Q: The target is the archaeal large ribosomal subunit protein eL33: MKGKVMNYRGGRRTQKTNQMIIAPEKSSSRDDASKLVGKKVEWTTPGGKKINGEVSRVHGGKGYIIARFEKGLPGQSLGTEVEIRD

The starting binder is a nanobody, numbered sequentially along its chain: EVQLVESGGGLVQPGGSLRLSCAASGFSLSDAMVGWFRQAPGQEREFVALIGVLGGVTDYSDSARGRFTISRDNAKNTVYLQMNSLKPEDTGVYFCAAEDLELLGDYDDFDYWGQGTQVTVSS

Structure prediction before any mutation:
Amino acid sequence: MKGKVMNYRGGRRTQKTNQMIIAPEKSSSRDDASKLVGKKVEWTTPGGKKINGEVSRVHGGKGYIIARFEKGLPGQSLGTEVEIRD
Amino acid sequence: EVQLVESGGGLVQPGGSLRLSCAASGFSLSDAMVGWFRQAPGQEREFVALIGVLGGVTDYSDSARGRFTISRDNAKNTVYLQMNSLKPEDTGVYFCAAEDLELLGDYDDFDYWGQGTQVTVSS
């Protein structure tokens, strides 16, 4: 399953760069998003290297999630896709 | 006191265009994810579009993609929805909603909602 990286978690003062708000494909409700908690997430750098993470919680009522990554993602990750898998 | 006020709704013929505005007071939209939702009579509120904080990362419903454009003007503390090629099925009350990302925590919904502006597309 694919997801779009929407933003870092938190605002300018409170931002957590290793936690990302993600809009999963085919997730339109809190219930849909809750089924994704615990799944693996992978972002691929432009150079082909992979940064792994995990869905840690639901975010909002639209069906977004928070993913926690092993390390902070760069700003160029915003608007790009991640892979969500078991 | 936080308020979101929508404007720009109205009656328009099919194929026409409208620009909706969502003006905020009491907090800064520069740290907010802002969404537009719509509701036709007897229907559940449905997602239309959302704009993130950085760089204008956007998300659109299938019905909006290619016809609607969400944008922000942080200097005016305002988010816009440009609606082109309007169809009768776009008729409804359009609400803006904001999630303030400086507020850390679990939210089942957006922090703030406007009162809505009516859009009617009728020949």
């Amino acid at each position: 399953m694919k997801g779009k990286v929407m933003n870092y978690r938190g605002g300018r003062r409170t931002q957590k760069t290793n936690q990302m708000i993600i809009a999963p494909e085919k997730s339109s409700s809190r219930d849909d998003a809750s089924k994704l908690v615990g799944k693996k997430v992978e972002w691929t750098t432009p150079g082909g290297k992979k940064i792994n993470g995990e869905v840690s919680r639901v975010h909002g009522g639209k069906g977004y999630i928070i993913a926690r990554f092993e390390k902070g993602l760069p700003g160029q990750s915003l608007g790009t896709e991640v892979e969500i898998r078991d | 006191e936080v308020q979101l006020v929508e404007s720009g709704g109205g009656l328009v013929q099919p194929g026409g265009s409208l620009r909706l505005s969502c003006a905020a007071s009491g907090f800064s939209l520069s740290d907010a994810m802002v969404g537009w939702f719509r509701q036709a009579p007897g229907q559940e509120r449905e997602f239309v579009a959302l704009i993130g904080v950085l760089g204008g990362v956007t998300d659109y419903s299938d019905s909006a993609r290619g016809r609607f454009t969400i944008s922000r003007d942080n200097a005016k503390n305002t988010v816009y929805l440009q609606m082109n090629s309007l169809k009768p099925e776009d008729t409804g009350v359009y609400f803006c909603a904001a999630e303030d990302l400086e507020l850390l925590g679990d939210y089942d919904d957006f922090d703030y909602w406007g009162q809505g502006t009516q859009v009617t597309v009728s020949s």

A: Every structure and binding outcome here is a computational estimate, and none has been measured.

Q: Binder Y107, in CDR3, only grazes target G60. How would Y107F change the interaction with the target?

A: The prediction is that it likely wouldn't change it, so the starting design remains the incumbent, the best so far. F107 rests against target H59 and forms a backbone-to-backbone hydrogen bond with target G60. The tyrosine hydroxyl appears dispensable.

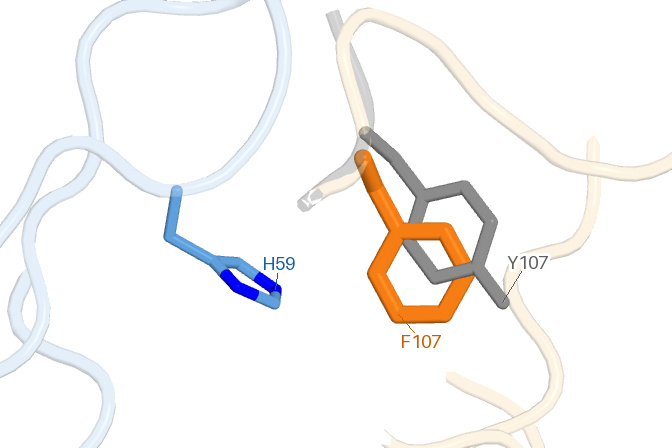
Y107F beside target H59, with the old side chain in gray, the new one in orange and the target in blue. Each close-up shows one of several predicted models, with close polar atoms joined by dashes; the text goes by what most predictions agree on, which may be fewer bonds.

Q: Binder S30, in CDR1, brushes target R12, and binder D106, in CDR3, forms a salt bridge with target R57. Can a variant with S30G and D106R out-bind the incumbent?

A: No, it is predicted to tie, and neither mutation is kept. Neither new residue holds a steady contact with the target. The salt bridge to target R57 goes at no apparent cost, which suggests it contributes little.

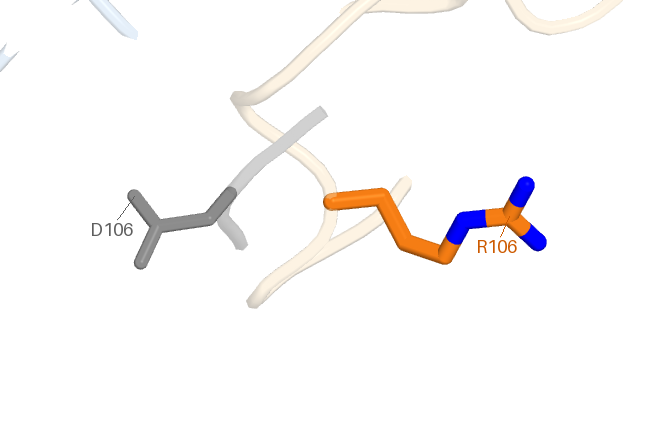
D106R, with the old binder laid onto the new pose and no target residue near enough to draw.

Q: Binder L50, in CDR2, sits against target Y64. I only have budget for variants that improve binding. Does L50W qualify?

A: It doesn't; predicted binding drops sharply, and L50 stays. The variant has no reliable pose, so its contacts are unknown. Leucine probably fills a limited space beside the target's tyrosine ring, where the much larger indole cannot fit.

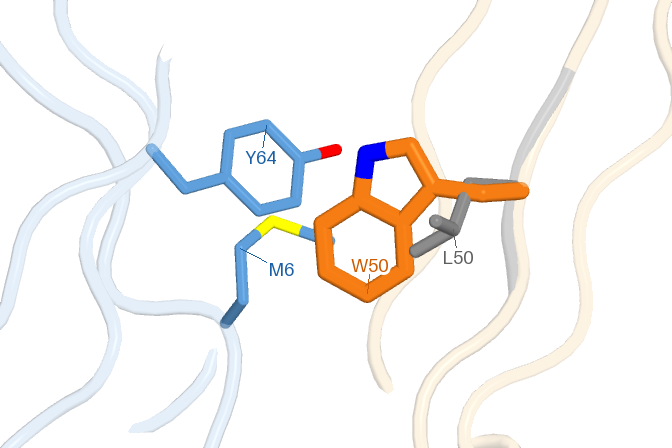
L50W laid onto the earlier design's pose, with target M6 and Y64.

Q: Binder G105, in CDR3, makes only glancing contact with target R57. Should G105V be considered a downgrade from the incumbent?

A: Yes, a large predicted downgrade, so glycine stays. No dependable binding arrangement emerges, and the faint original contact doesn't explain the loss. One possibility is that valine, which branches right next to the backbone, hinders a loop shape that glycine adopts easily.

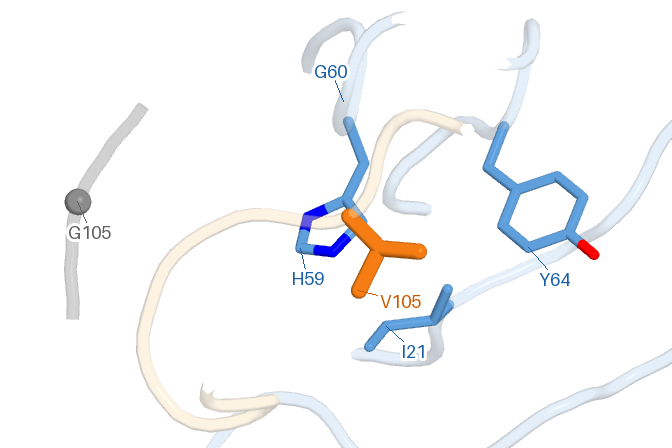
G105V laid onto the earlier design's pose, with target I21, H59, G60 and Y64.

Q: This step takes D106R alone, replacing the binder aspartate paired with target R57. Claim: the variant is a better binder than the incumbent. Agree or disagree?

A: Disagree; it is computed to be about equal and is not kept. R106 finds no lasting partner, and binder D108 also loses its salt bridge with target R30. Neither pairing seems essential, perhaps because water competes well for exposed charges.

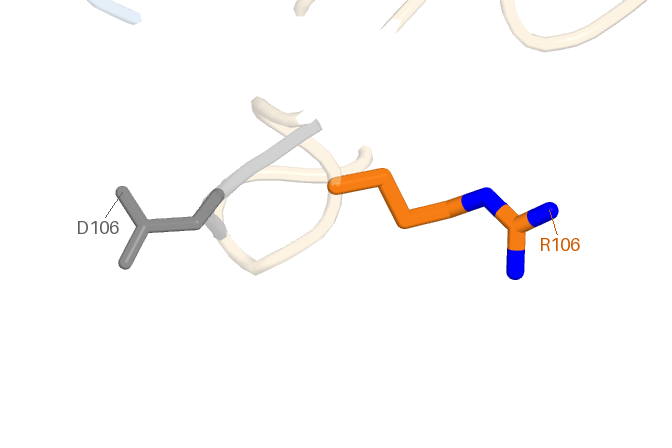
D106R alone, with the old binder overlaid on the new pose and no target residue within drawing range.

Q: Binder L104, in CDR3, leans on target T14. Does L104E give better affinity than the incumbent has?

A: No, predicted affinity is about equal, so L104 remains. E104 makes no consistent contact with the target. Since a charge can replace the hydrophobic side chain without penalty, this position probably lies at the wet rim of the interface.

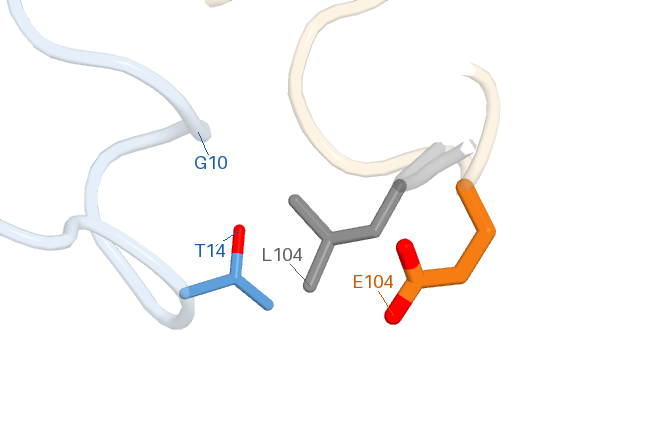
L104E with target G10 and T14.

Q: Binder L101, in CDR3, lies against target G10, and its backbone hydrogen-bonds to that of target G11. Binder D106 pairs with target R57. How would L101P together with D106S change the interaction?

A: They would be expected to weaken it, and both are dropped. The variant cannot be placed confidently. Proline is the likelier culprit, since it restricts the backbone and lacks an amide hydrogen, while position 106 tolerates even arginine. Still, this step doesn't separate the two.

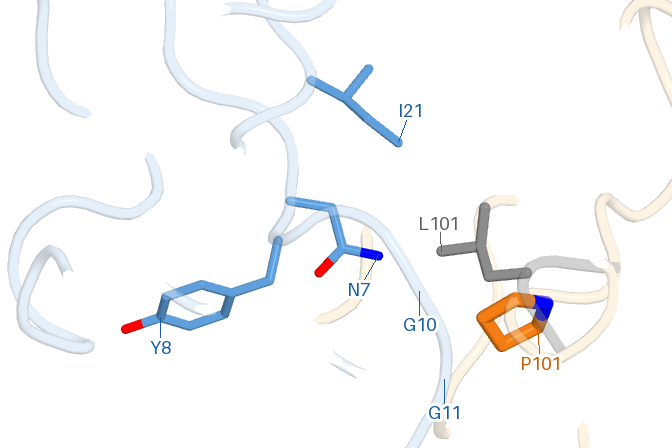
L101P with target N7, Y8, G10, G11 and I21.

Q: Binder V57, in CDR2, nestles among target K4, M6, L78 and G79. Can V57N, combined with D106E at the binder's salt bridge to target R57, out-bind the incumbent?

A: No, it falls far short in the prediction, and neither mutation is carried forward. There is no trustworthy pose to read contacts from. D106E preserves the charge, so suspicion falls on asparagine bringing a polar amide into a largely nonpolar patch, though its effect isn't isolated.

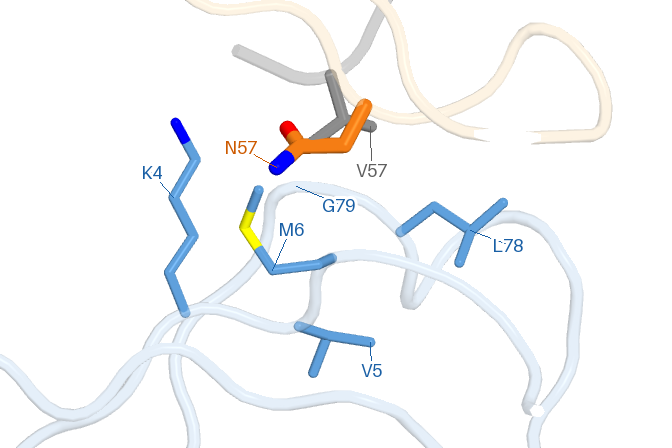
V57N with target K4, V5, M6, L78 and G79.

Q: Binder T58, in CDR2, hydrogen-bonds through its backbone to target K4. If I can only afford variants that improve binding, does T58D qualify?

A: It doesn't; modelled binding goes down, and T58 stays. The variant's pose is uncertain. The old contact doesn't explain the result, because aspartate has the same backbone atoms. Threonine may favor an extended local shape that positions its neighbors, binder V57 and D59.

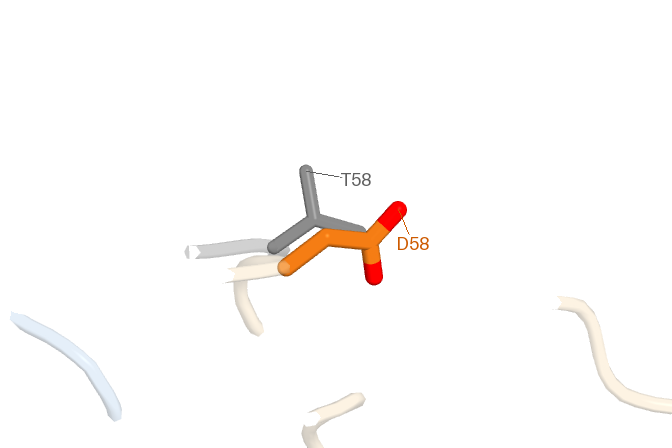
T58D, with no target residue close enough to draw.

Q: Binder G105 and Y107 lightly touch target R57 and G60, respectively. Is the variant with G105M and Y107N a downgrade from the incumbent?

A: No, it is predicted to be essentially a lateral move, and the incumbent holds. Neither new residue steadily engages the target. Elsewhere, binder L101 gains a backbone hydrogen bond to target T14 and binder E102 settles against target R12, while binder E99 stops packing against target H59.

With methionine tolerated at 105, at least in this pairing, size alone is unlikely to explain G105V. Branching near the backbone fits both results better.

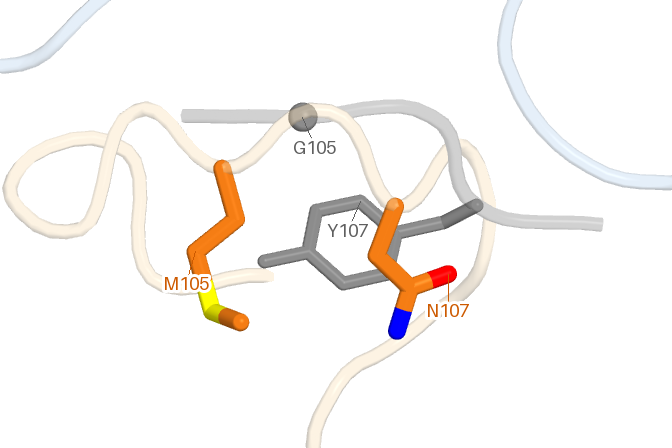
Y107N and G105M, with no target residue near enough to show.

Q: Binder D59, in CDR2, touches target M6, forms a salt bridge with target K62 and hydrogen-bonds to target Y64. Claim: D59A makes a better binder than the incumbent. Agree or disagree?

A: Disagree; it is predicted to bind worse, so D59 is retained. No convincing pose is found. Alanine can supply neither the charge pairing nor the side-chain hydrogen bond, so this carboxylate seems to matter in a way that binder D106 does not.

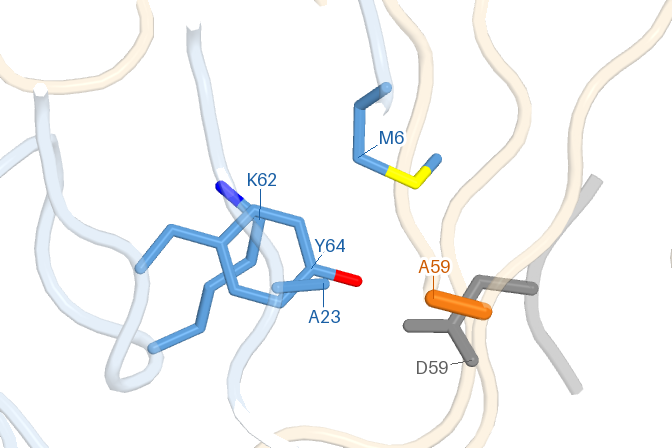
D59A with target M6, A23, K62 and Y64.

Q: Binder E102, in CDR3, lies along target G11 and R13 and hydrogen-bonds to the backbone of target R12 and R13. Does E102Y improve on the incumbent's affinity?

A: No, predicted affinity is much poorer, and E102 stays. Where the variant would sit is unclear. A carboxylate is well suited to accepting hydrogen bonds from successive backbone amides in a positively charged loop, and a bulky, neutral tyrosine probably cannot reproduce that grip.

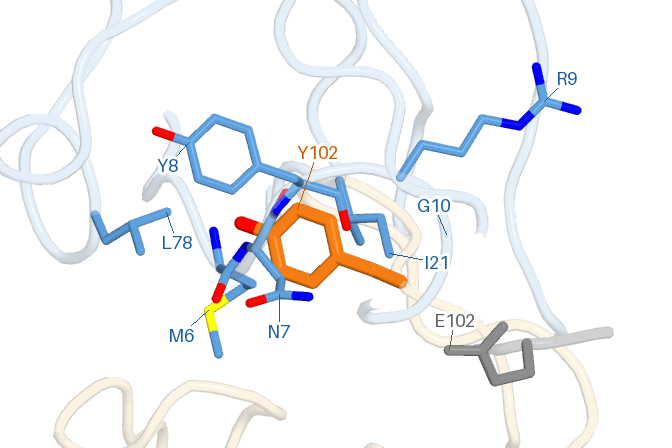
E102Y laid onto the earlier design's pose, with target M6, N7, Y8, R9, G10, I21 and L78.

Q: Binder D31, in CDR1, makes a salt bridge with target R12. How would D31F change the interaction?

A: It would weaken it, according to the prediction, so aspartate remains. The new contacts can't be assigned with confidence. Phenylalanine removes a negative charge facing the target's arginine-rich loop and adds a large ring, and either change could be responsible.

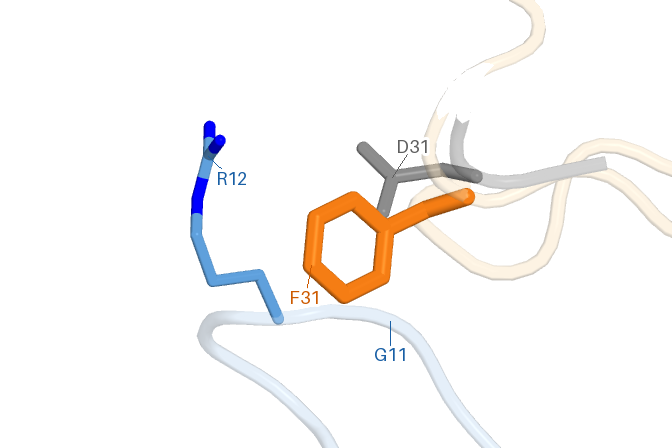
D31F with target G11 and R12.

Q: Back to binder V57, surrounded by target K4, M6, L78 and G79. Can V57Q alone out-bind the incumbent?

A: No, its predicted binding falls short, and valine is kept. This variant also lacks a reliable pose, but here the loss belongs to position 57 alone. Taken with the step containing V57N, it suggests that the target's methionine and leucine prefer a compact hydrophobic partner to a polar amide.

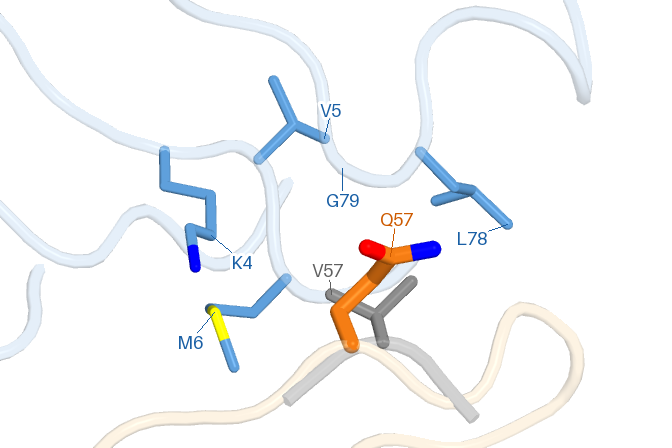
V57Q with target K4, V5, M6, L78 and G79.

Q: Binder Y107 skims target G60. Binder D108 packs against target R30, forms a salt bridge with it and shares a backbone hydrogen bond with target G61. On a budget reserved for improved binding, does Y107D with D108G qualify?

A: It qualifies; predicted binding goes up, and this variant becomes the incumbent. D107 makes a backbone-to-backbone hydrogen bond with target G60, while G108 just brushes target H59 and G60. Binder D109 takes over the salt bridge to target R30. Lost are the packing of binder E99 on target H59, that of binder L104 on target T14, and the bridge from binder D106 to target R57.

Glycine may let the loop settle differently while the new aspartate preserves its charge, but neither mutation can be credited alone. The bond to target G60 is unlikely to be the whole reason, since Y107F makes it too and only ties.

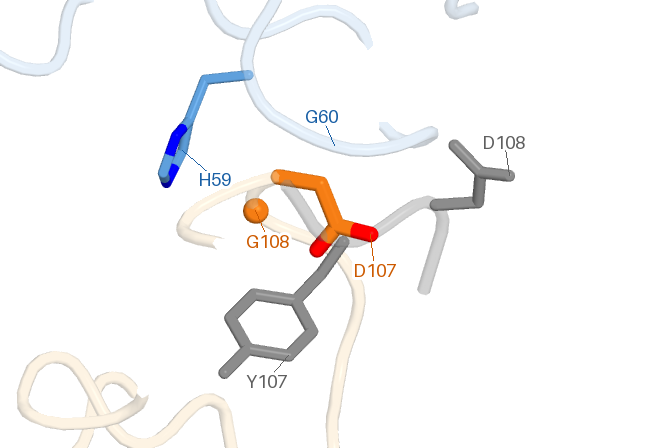
D108G and Y107D with target H59 and G60, the old binder laid onto the new pose.

Q: Binder G52, in CDR2, has no stable contact with the target. Should G52A be considered a downgrade from this new incumbent?

A: No, it is a predicted upgrade, and G52A joins Y107D and D108G in the incumbent. A52 packs against target M6. The added methyl group plausibly fills a small gap, and alanine may also steady the loop by allowing fewer backbone shapes.

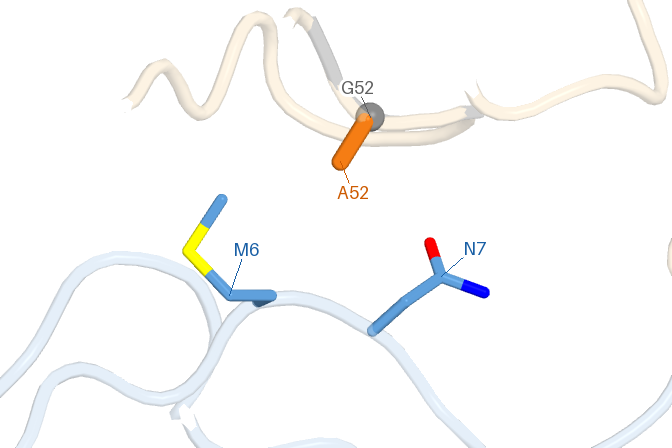
G52A with target M6 and N7.

Q: In the incumbent, binder V53, also in CDR2, rests on target N7. Claim: the V53S variant is a better binder. Agree or disagree?

A: Agree, it is predicted to bind better, and it becomes the incumbent. S53 hydrogen-bonds to target N7. Binder A52 shifts its packing from target M6 to N7, and binder L54 regains contact with target Y8. A small hydroxyl likely suits the target's polar amide better than valine's methyl groups do.

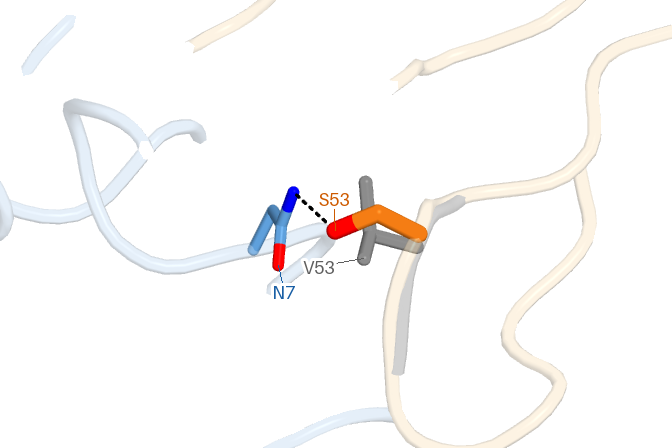
V53S with target N7.

Q: Which design is best overall?

A: The one carrying G52A, V53S, Y107D and D108G. It is predicted to bind far better than the start, with moderate confidence in its modelled interface. Its sequence is: EVQLVESGGGLVQPGGSLRLSCAASGFSLSDAMVGWFRQAPGQEREFVALIASLGGVTDYSDSARGRFTISRDNAKNTVYLQMNSLKPEDTGVYFCAAEDLELLGDDGDFDYWGQGTQVTVSS

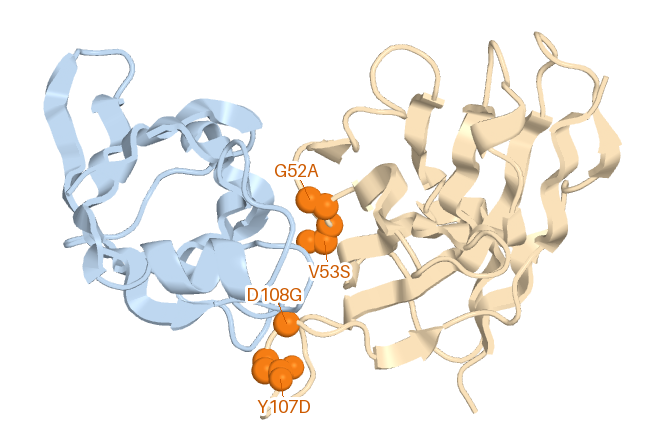
The whole final complex, with the target in pale blue, the binder in pale orange and the side chains that differ from the start as orange spheres.

Q: What does this target want from a binder?

A: The predictions favor a closely fitted CDR2. That means a moderately sized hydrophobic residue at binder 50 against target Y64, and a compact one at 57 against target M6 and L78. Beside target N7, they favor alanine at 52 and a small hydrogen-bonding side chain at 53. They also favor keeping binder T58, and D59 for target K62 and Y64.

Along the target's loop from G10 to R13, they favor glutamate at binder 102 and probably leucine at 101. Aspartate is preferred to phenylalanine at 31, although its salt bridge is absent from the final model. Further along CDR3, they favor D107 and G108 together, with binder D109 meeting target R30. Binder M33, F47, L54 and E99 also contact the target, but no step tests them.

The predictions disfavor tryptophan at binder 50, polar amides at 57, aspartate at 58, loss of the carboxylate at 59 or 102, valine at 105 and probably proline at 101. Binder 30, 104 and 106 look more forgiving, so a contact seen in a model, even a salt bridge, is not always one the binder needs.